Interviewer: The target is an archaeal S-adenosyl-L-methionine hydroxide adenosyltransferase, an enzyme that splits S-adenosylmethionine with water; the chain shown may be only one domain of it. The binder is a nanobody.
Target sequence: MITLTTDFGLQDPYVSEMKAVIFKICSNAKIVDITHNVSKFDIRMGAFILAAASTYFPENTIHVAVIDPGVGTKRRALLIETSKNYFIGPDNGLLVLAAEKQGINQIYELKNSNLMEIQVSNTFHGRDIFAPAAAHLQNGVNPNLFGSKIKELRKPDFTQVFKSSKSLIGEVLYIDSFGNIITNICIDDFIQNPFGRNLTIKTANSKYTLKFCKSYSEAKKGDLLILFGSHSFLEISANQNNAADLTMIKIGDKIAILNP
Starting nanobody: QVQLQESGGGLVQPGGSLRLSCAASGDISDFLLLGWYRQSPGKQRELVATIYDGEGTYHVYSVKGRFTISRENAKNAWYLQMNSLKPEDTGVYYCHALDDDIRDSWGQGTQVTVSS

Here is the predicted structure of the unmutated complex.
Amino acid sequence: MITLTTDFGLQDPYVSEMKAVIFKICSNAKIVDITHNVSKFDIRMGAFILAAASTYFPENTIHVAVIDPGVGTKRRALLIETSKNYFIGPDNGLLVLAAEKQGINQIYELKNSNLMEIQVSNTFHGRDIFAPAAAHLQNGVNPNLFGSKIKELRKPDFTQVFKSSKSLIGEVLYIDSFGNIITNICIDDFIQNPFGRNLTIKTANSKYTLKFCKSYSEAKKGDLLILFGSHSFLEISANQNNAADLTMIKIGDKIAILNP
Amino acid sequence: QVQLQESGGGLVQPGGSLRLSCAASGDISDFLLLGWYRQSPGKQRELVATIYDGEGTYHVYSVKGRFTISRENAKNAWYLQMNSLKPEDTGVYYCHALDDDIRDSWGQGTQVTVSS
Repeated sequence: MITLTTDFGLQDPYVSEMKAVIFKICSNAKIVDITHNVSKFDIRMGAFILAAASTYFPENTIHVAVIDPGVGTKRRALLIETSKNYFIGPDNGLLVLAAEKQGINQIYELKNSNLMEIQVSNTFHGRDIFAPAAAHLQNGVNPNLFGSKIKELRKPDFTQVFKSSKSLIGEVLYIDSFGNIITNICIDDFIQNPFGRNLTIKTANSKYTLKFCKSYSEAKKGDLLILFGSHSFLEISANQNNAADLTMIKIGDKIAILNP
Repeated sequence: QVQLQESGGGLVQPGGSLRLSCAASGDISDFLLLGWYRQSPGKQRELVATIYDGEGTYHVYSVKGRFTISRENAKNAWYLQMNSLKPEDTGVYYCHALDDDIRDSWGQGTQVTVSS
């Protein structure tokens, strides 16, 4: 199974060109669109969506993600093998949250031109590099044939959580249509089980003491709370209200959790 | 909000060393993050190293073992010792701080060029 996550939309032919290349190489491919409506060039949004959605796909799914403002530059093209799935896309942070959640086993730079399109444009690696790689991988080509092993990924700030005895420092990835504030902080960043505790959350403008709940209903109607959402990221939410409106927290804001 | 001033950049041969300094206009003892970022030609600004919560350090893999971040609270300063420099380390280096009120401060940047 191959999934696609892009900022291309569906009006232009780019998604259909990627699918055509995949079917040309792997005629029986199963292609699932996660989304093509990532905001243009919004790597953070794409990274969150990929990390949230990819956890539900079966083992050995090949996730192709293309939000690629650096296309045609020296940025690397990646194949990431995890304990569960594969991730294919640019080395710009897009794959990091999803791949780290699944446990990175190996990273390859896509360098083998025999596994690319014959003509590789400088403007559309999604069609010419990433789509062909996914199709060949689906056909059973060994990951080590795609190119050389590399030891590190480019990690923008939104992929980083700094944890110490006194705090967890992360940032806001996404605000959903309900006003839930989704951070890059995961359960594995906590040393102790946070459920049922009151935790102090600091932002640039405000400080909150909020209960770490298992469900929205554990807070009184209208009250703020924190929980892990279905995406497995820590979120600041309100029971039957809009947490983003109540707090004025914005995407990209730094969040510190004190005494985790 | 403090103001930050970088120093110590310059031109160096491959394999050489530089020490970057960041001077803050105020007390940094309680800052949550004190860090160094770089922007290489054709790339986005990226984290190089950070001191978090006054005690822990993080270095990106590409500089681990070569670069060392340190701080000197008495001088309101922190440093990046850069050894075994490579052409890939070329870029503009920025110091960064996150204070206890979750406010970011950035320096103006200092050029590091590693070439023969």
What does the site look like?

Designer: The site is mostly strands and loops. The target's Phe162 and Ile169 offer greasy surface, Ser164, Ser165 and Ser167 offer polar groups, and Lys163, Lys166, Lys202 and Lys254 bring positive charge. At the start, the binder's Leu33, Leu47, Thr50, Tyr52 and Tyr58 gather around Phe162, while its third loop lies along Lys202 and Lys254. Numbers simply count along each chain, not by an antibody scheme. The structures are models, and every change in binding discussed here is a computed expectation that no experiment has tested.

Interviewer: The first step is p.Ile102Gly, in the third loop. What does the isoleucine do?

Designer: Ile102 lies against the target's Lys202, Thr203, Ala204 and Lys254. Its replacement is predicted to destabilize the complex strongly, so the starting nanobody remains the working design. The model no longer places residue 102 reliably against the target. Glycine has no side chain to fill that space, which probably explains much of the loss.

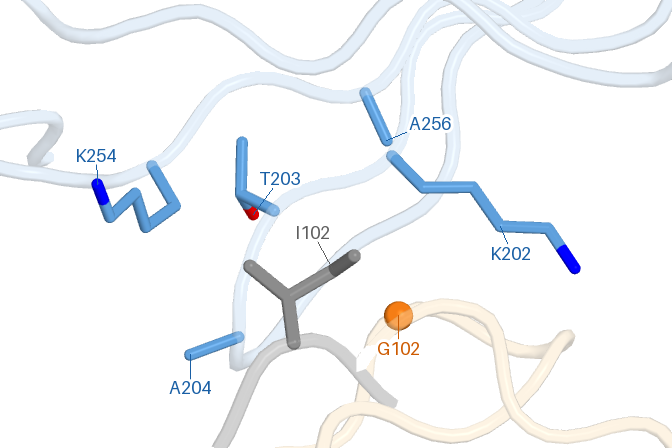
Close-up of p.Ile102Gly, with the old side chain in gray, the new one in orange and target residues including Lys202, Thr203 and Lys254 in blue. These views use one predicted model apiece and draw its polar contacts as dashes; the discussion ignores those that don't recur across predictions.

Interviewer: Next is p.Asp53Tyr, in the second loop. What is at stake there?

Designer: Asp53 hydrogen-bonds to the target's Ser164 and also touches Lys166. The step is predicted to be deleterious, and the working design stands. Tyr53 still reaches Ser164 through its own backbone and lies against Lys166, and the binder's Glu46 even gains a salt bridge with Arg154. What is missing is the negative charge near Lys166, a plausible reason for the drop.

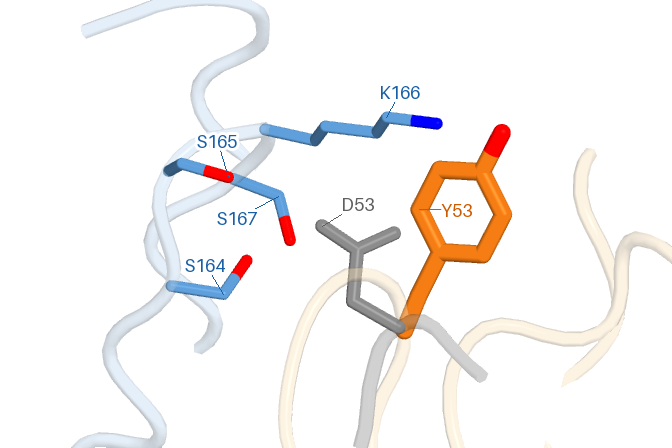
Close-up of p.Asp53Tyr near the target's Ser164, Ser165, Lys166 and Ser167.

Interviewer: The following step combines p.Leu32Met, p.Asp53Asn and p.Glu55Ile. Where do those residues sit?

Designer: Leu32, in the first loop, rests on the target's Ile169. Asp53 makes the contacts just described, and Glu55, also in the second loop, has no lasting contact. Together the replacements are predicted to destabilize the complex, and none is kept. Met32 touches Ile169 and Ala256, Asn53 hydrogen-bonds to Ser164 and Ser167, and Ile55 touches nothing steadily. Losing two negative charges beside a lysine-rich surface may matter, but the step cannot say which replacement is responsible.

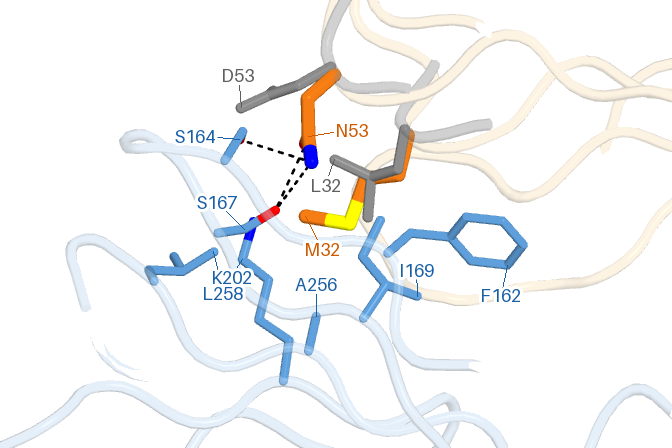
Close-up of p.Asp53Asn and p.Leu32Met, with target residues including Ser164, Ser167, Ile169 and Ala256.

Interviewer: Position 53 returns alone, as p.Asp53Ala. What happens when the side chain is cut short?

Designer: The aspartate's links to Ser164 and Lys166 are again what is at risk. The prediction is deleterious, and Asp53 stays. Ala53 keeps only a marginal touch on Ser164. Alanine has neither charge nor polar group to offer the serine and lysine, which fits the result.

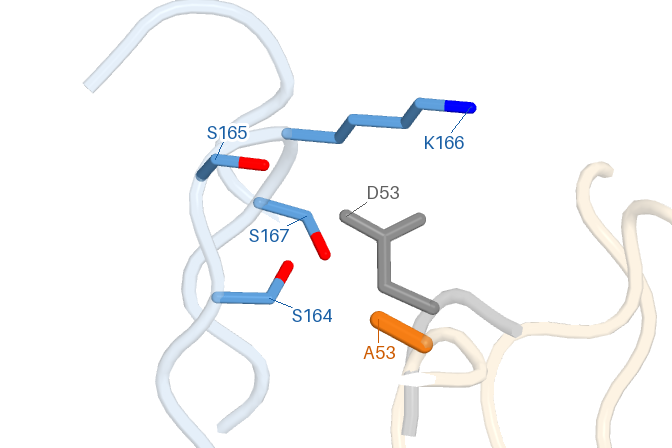
Close-up of p.Asp53Ala near the target's Ser164, Ser165, Lys166 and Ser167.

Interviewer: One residue along is p.Gly54Asp. Does the glycine touch the target?

Designer: Not steadily. Even so, this replacement is predicted to stabilize the complex, and Asp54 enters the working design. The new side chain shows no steady contact of its own in this model; the only gain is a salt bridge between the binder's Glu46 and the target's Arg154. That same bridge appears with the unfavorable p.Asp53Tyr, so it is a weak explanation. An extra negative charge near Lys163 and Lys166 may help, though the contacts do not show it.

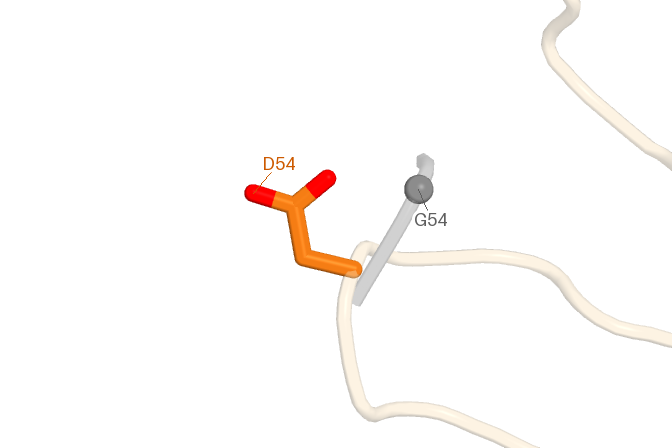
Close-up of p.Gly54Asp; no target residue is close enough to be drawn.

Interviewer: Then p.Tyr52Arg, still in the second loop. What does the tyrosine hold?

Designer: Tyr52 lies across the target's Phe162, Lys163 and Ser164. Swapping it is predicted to be neutral, so the working design keeps its tyrosine. Arg52 touches the same three residues and adds a hydrogen bond to the backbone of Lys163, while elsewhere Leu33 loses Ile169 and Leu98 loses Lys254. Placing a positive charge beside a lysine may offset what the arginine gains.

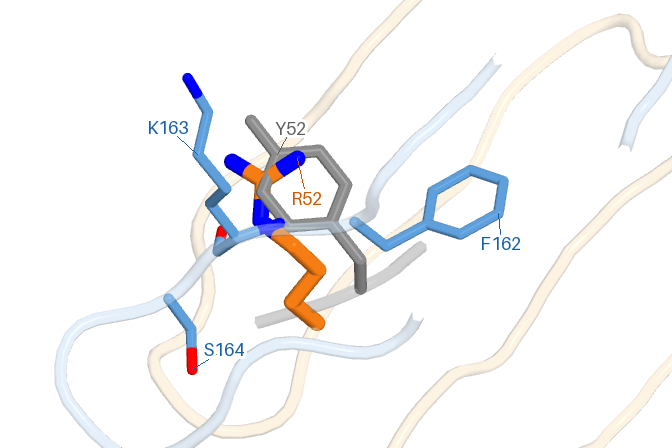
Close-up of p.Tyr52Arg with the target's Phe162, Lys163 and Ser164.

Interviewer: Back to the third loop, with p.Ile102Val. How different is that?

Designer: It removes one carbon from a side chain that rests on Lys202, Thr203 and Lys254. The complex is predicted to be more stable for it, and Val102 joins the working design. Val102 touches the same three residues, so the contact list does not explain the gain. Perhaps the slightly smaller side chain simply fits better.

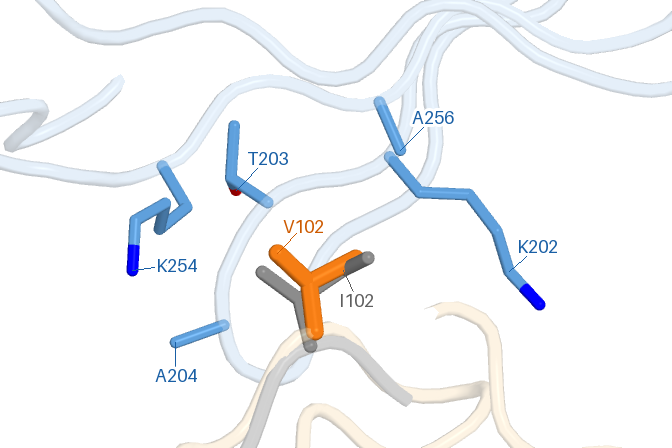
Close-up of p.Ile102Val with target residues including Lys202, Thr203 and Lys254.

Interviewer: Now three together: p.Asp54Gly, p.Val102Ile and p.Asp104Glu. What do they replace?

Designer: The first two undo earlier replacements. In the current model Asp54 does engage Ser164 and Ser165, Val102 sits on Lys202, Thr203 and Lys254, and Asp104 forms a salt bridge with Lys254. The combination is predicted to be deleterious and is dropped. Gly54 loses its contacts, Ile102 regains Ala204, and Glu104 touches Lys254 without the salt bridge. The result agrees with the separate gains from Asp54 and Val102, but the share due to Glu104 is unknown.

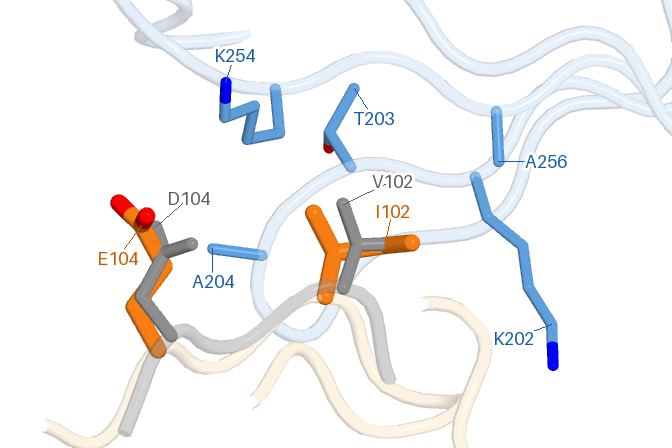
Close-up of p.Val102Ile and p.Asp104Glu with target residues including Lys202, Ala204 and Lys254.

Interviewer: Another trio follows: p.Phe31His, p.Tyr52Val and p.Leu98Ile. What do the old residues touch?

Designer: Phe31 touches nothing steadily, Tyr52 meets Phe162 and Ser164, and Leu98 lies against Ile169 and Lys254. The set is predicted to be neutral and is not carried forward. His31 stays idle, Val52 reaches Phe162, Lys163 and Ser164, and Ile98 keeps only Lys254. Meanwhile Glu55 takes over at Ser164 and Ser165 as Asp54 lets go. One acidic residue standing in for another may help explain the balance.

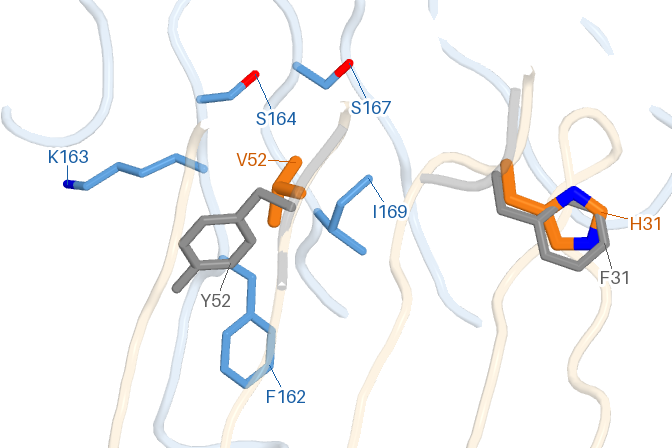
Close-up of p.Tyr52Val and p.Phe31His, with target residues including Phe162, Lys163 and Ser164.

Interviewer: p.Tyr52Val comes back, now with p.Gly56Ser and p.Asp104Glu. What is there beforehand?

Designer: Tyr52 touches Phe162 and Ser164, Gly56 has no steady contact, and Asp104 bridges to Lys254. This step is predicted to be beneficial, and all three replacements enter the working design. Val52 rests on Phe162 and Lys163, Ser56 hydrogen-bonds to the backbone of Lys163, and Glu104 touches Lys254. Glu55 again replaces Asp54 at Ser164 and Ser165. The new polar contact from Ser56 is a plausible contributor, but the credit cannot yet be divided.

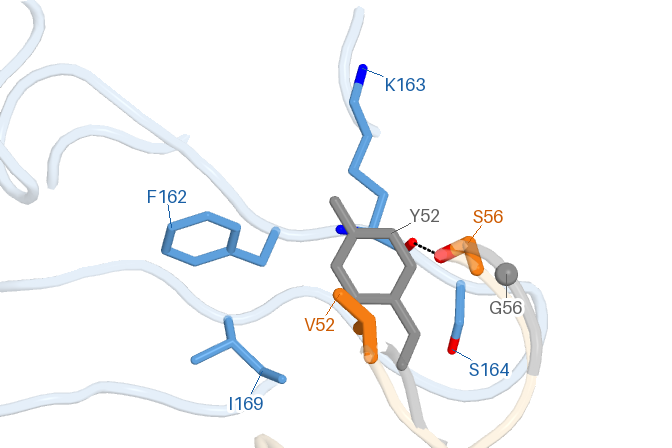
Close-up of p.Tyr52Val and p.Gly56Ser with target residues including Phe162, Lys163 and Ser164.

Interviewer: With Glu55 now engaged, the next step is p.Glu55Asp. What could it disturb?

Designer: Glu55 touches Ser164 and Lys166 and hydrogen-bonds to Ser165. Shortening it is predicted to be neutral, and the glutamate stays. Asp55 loses all of those contacts, but Asp54 moves in on Ser164 and Ser165, while Val52 shifts from Phe162 and Lys163 to Ser164. Neighboring acids seem able to cover for each other here.

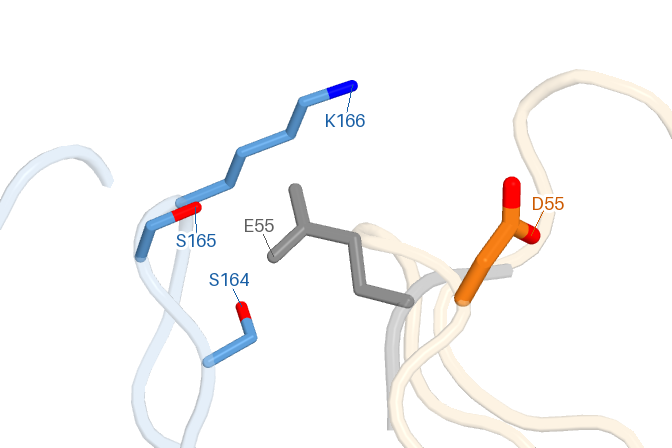
Close-up of p.Glu55Asp with the target's Ser164, Ser165 and Lys166.

Interviewer: p.Phe31His is now tried alone. Does Phe31 have a role?

Designer: It has no steady contact with the target, and neither does His31. The prediction is neutral, so Phe31 remains. Elsewhere, Asp100 loses a salt bridge with Lys202 and the backbone of Ser62 gains a hydrogen bond to Glu152. A position this detached from the target probably has little direct influence.

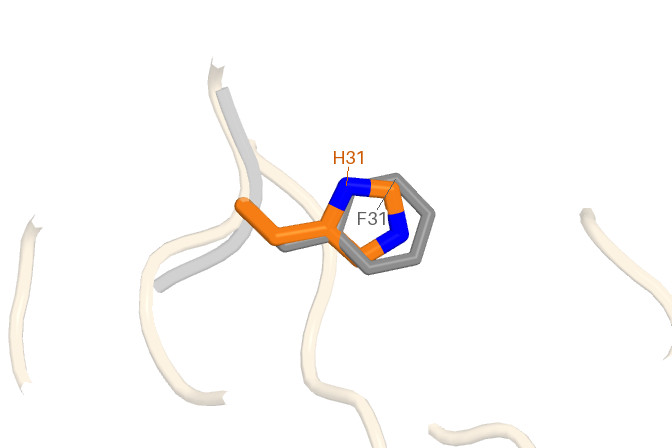
Close-up of p.Phe31His; no target residue is close enough to be drawn.

Interviewer: What about p.Tyr58Ser, at the edge of the second loop?

Designer: Tyr58 hydrogen-bonds to the target's Gln160 and lies against Phe162. Ser58 does neither, yet its predicted effect is neutral; the working design is unchanged. Val52 picks up Ser164, and several other binder residues still cover Phe162, which may be why the loss is tolerated.

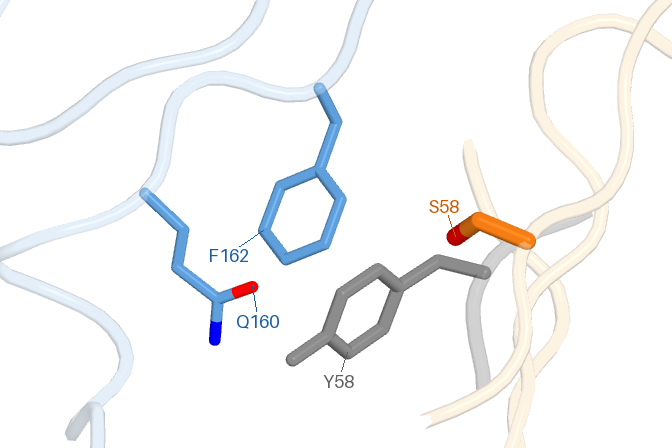
Close-up of p.Tyr58Ser with the target's Gln160 and Phe162.

Interviewer: Three more arrive together: p.Asp30Asn, p.Glu55Asp and p.Leu98Ile. What do they put at risk?

Designer: Asp30 has no steady contact, Glu55 holds Ser164, Ser165 and Lys166, and Leu98 rests on Lys254. No real change is predicted, and the set is left out. Asn30 stays free of the target, Ile98 still touches Lys254, and Asp54 again covers for residue 55 at Ser164 and Ser165. Similar size and greasiness may make isoleucine an acceptable stand-in for leucine.

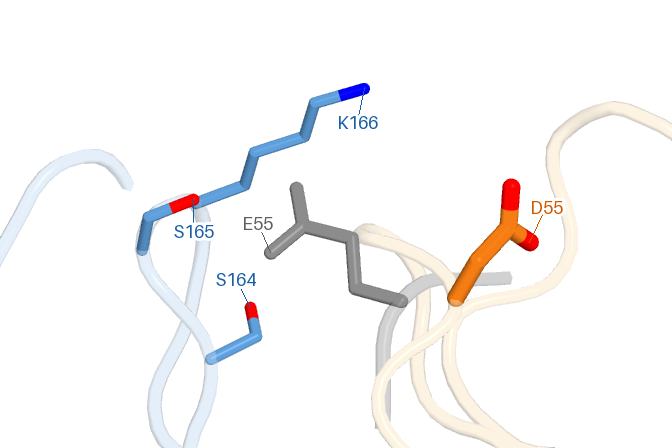
Close-up of p.Glu55Asp with the target's Ser164, Ser165 and Lys166.

Interviewer: Position 98 also gets an aromatic residue, in p.Leu98Phe. How does that compare?

Designer: Leu98 again starts out against Lys254. This time the replacement is predicted to be strongly deleterious, and Leu98 stays. Phe98 still touches Lys254, but Asp100 loses its salt bridge with Lys202 and Glu104 loses Lys254. The missing salt bridge alone is a poor explanation, since p.Phe31His loses it at no predicted cost. More likely, the bulky ring crowds the third loop.

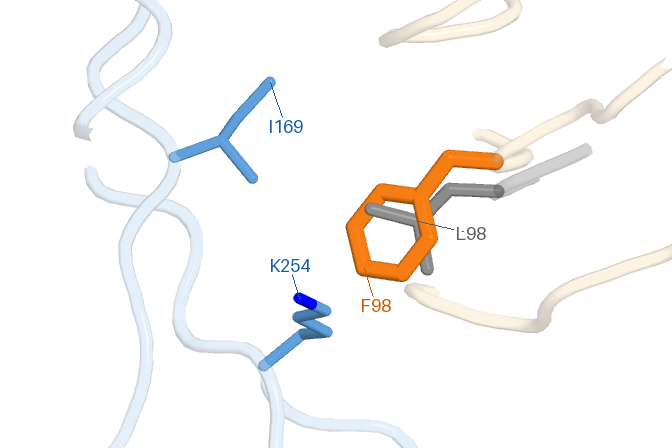
Close-up of p.Leu98Phe with the target's Ile169 and Lys254.

Interviewer: And p.Val52Tyr, which restores the original residue?

Designer: Val52 lies on Phe162 and Lys163. Putting tyrosine back is predicted to destabilize the complex, so valine is retained. Tyr52 touches Phe162 and Ser164, and Asp54 returns to Ser164 and Ser165, but Thr50 loses Phe162, and Asp53 and Glu55 lose their contact with Ser164. The larger side chain may displace its neighbors. This step isolates position 52: valine is favored over tyrosine in this setting.

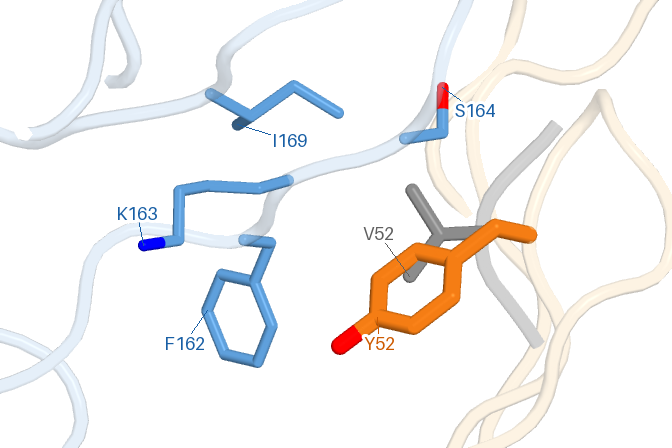
Close-up of p.Val52Tyr with target residues including Phe162, Lys163 and Ser164.

Interviewer: Which design stands at the end?

Designer: The best is the working design from the step that brings in Val52, Ser56 and Glu104, on top of Asp54 and Val102. It is predicted to bind far better than the start, with a confidently modelled interface.
Final nanobody: QVQLQESGGGLVQPGGSLRLSCAASGDISDFLLLGWYRQSPGKQRELVATIVDDESTYHVYSVKGRFTISRENAKNAWYLQMNSLKPEDTGVYYCHALDDDVRESWGQGTQVTVSS

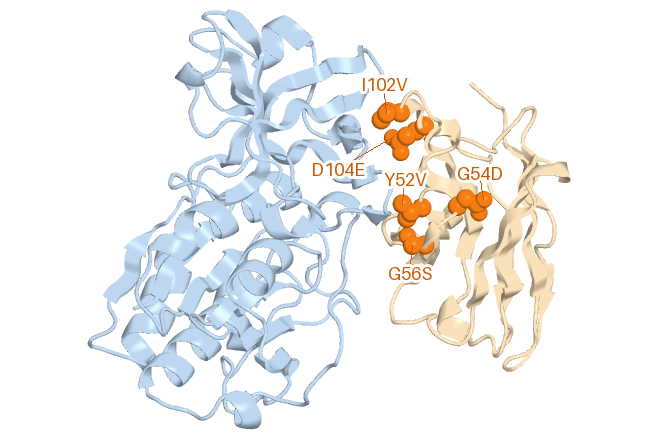
The whole final complex, with the target in pale blue, the binder in pale orange and the side chains that differ from the start as orange spheres.

Interviewer: What does this target want from a binder?

Designer: The predictions favor a compact greasy residue at 102: valine over isoleucine, and never glycine. Position 98 wants leucine; isoleucine appears only in neutral combinations, and phenylalanine should be avoided. Facing the serines and lysines, Asp53 is worth keeping, since tyrosine and alanine each cost predicted binding and asparagine appears only in an unfavorable trio. Asp54 is favored over glycine, while position 55 accepts either acid.

At 52, a small greasy valine suits the final setting better than tyrosine. Ser56 looks useful and Glu104 acceptable, but neither is tested alone. Positions 31 and 58 tolerate the changes tried. Leu33, Leu47 and Thr50 meet Phe162 in the final model, yet none is ever varied, so their importance remains an inference. In short, the predictions favor acids facing the lysines and serines, trim greasy side chains at 52, 98 and 102, and no added bulk at 52 or 98.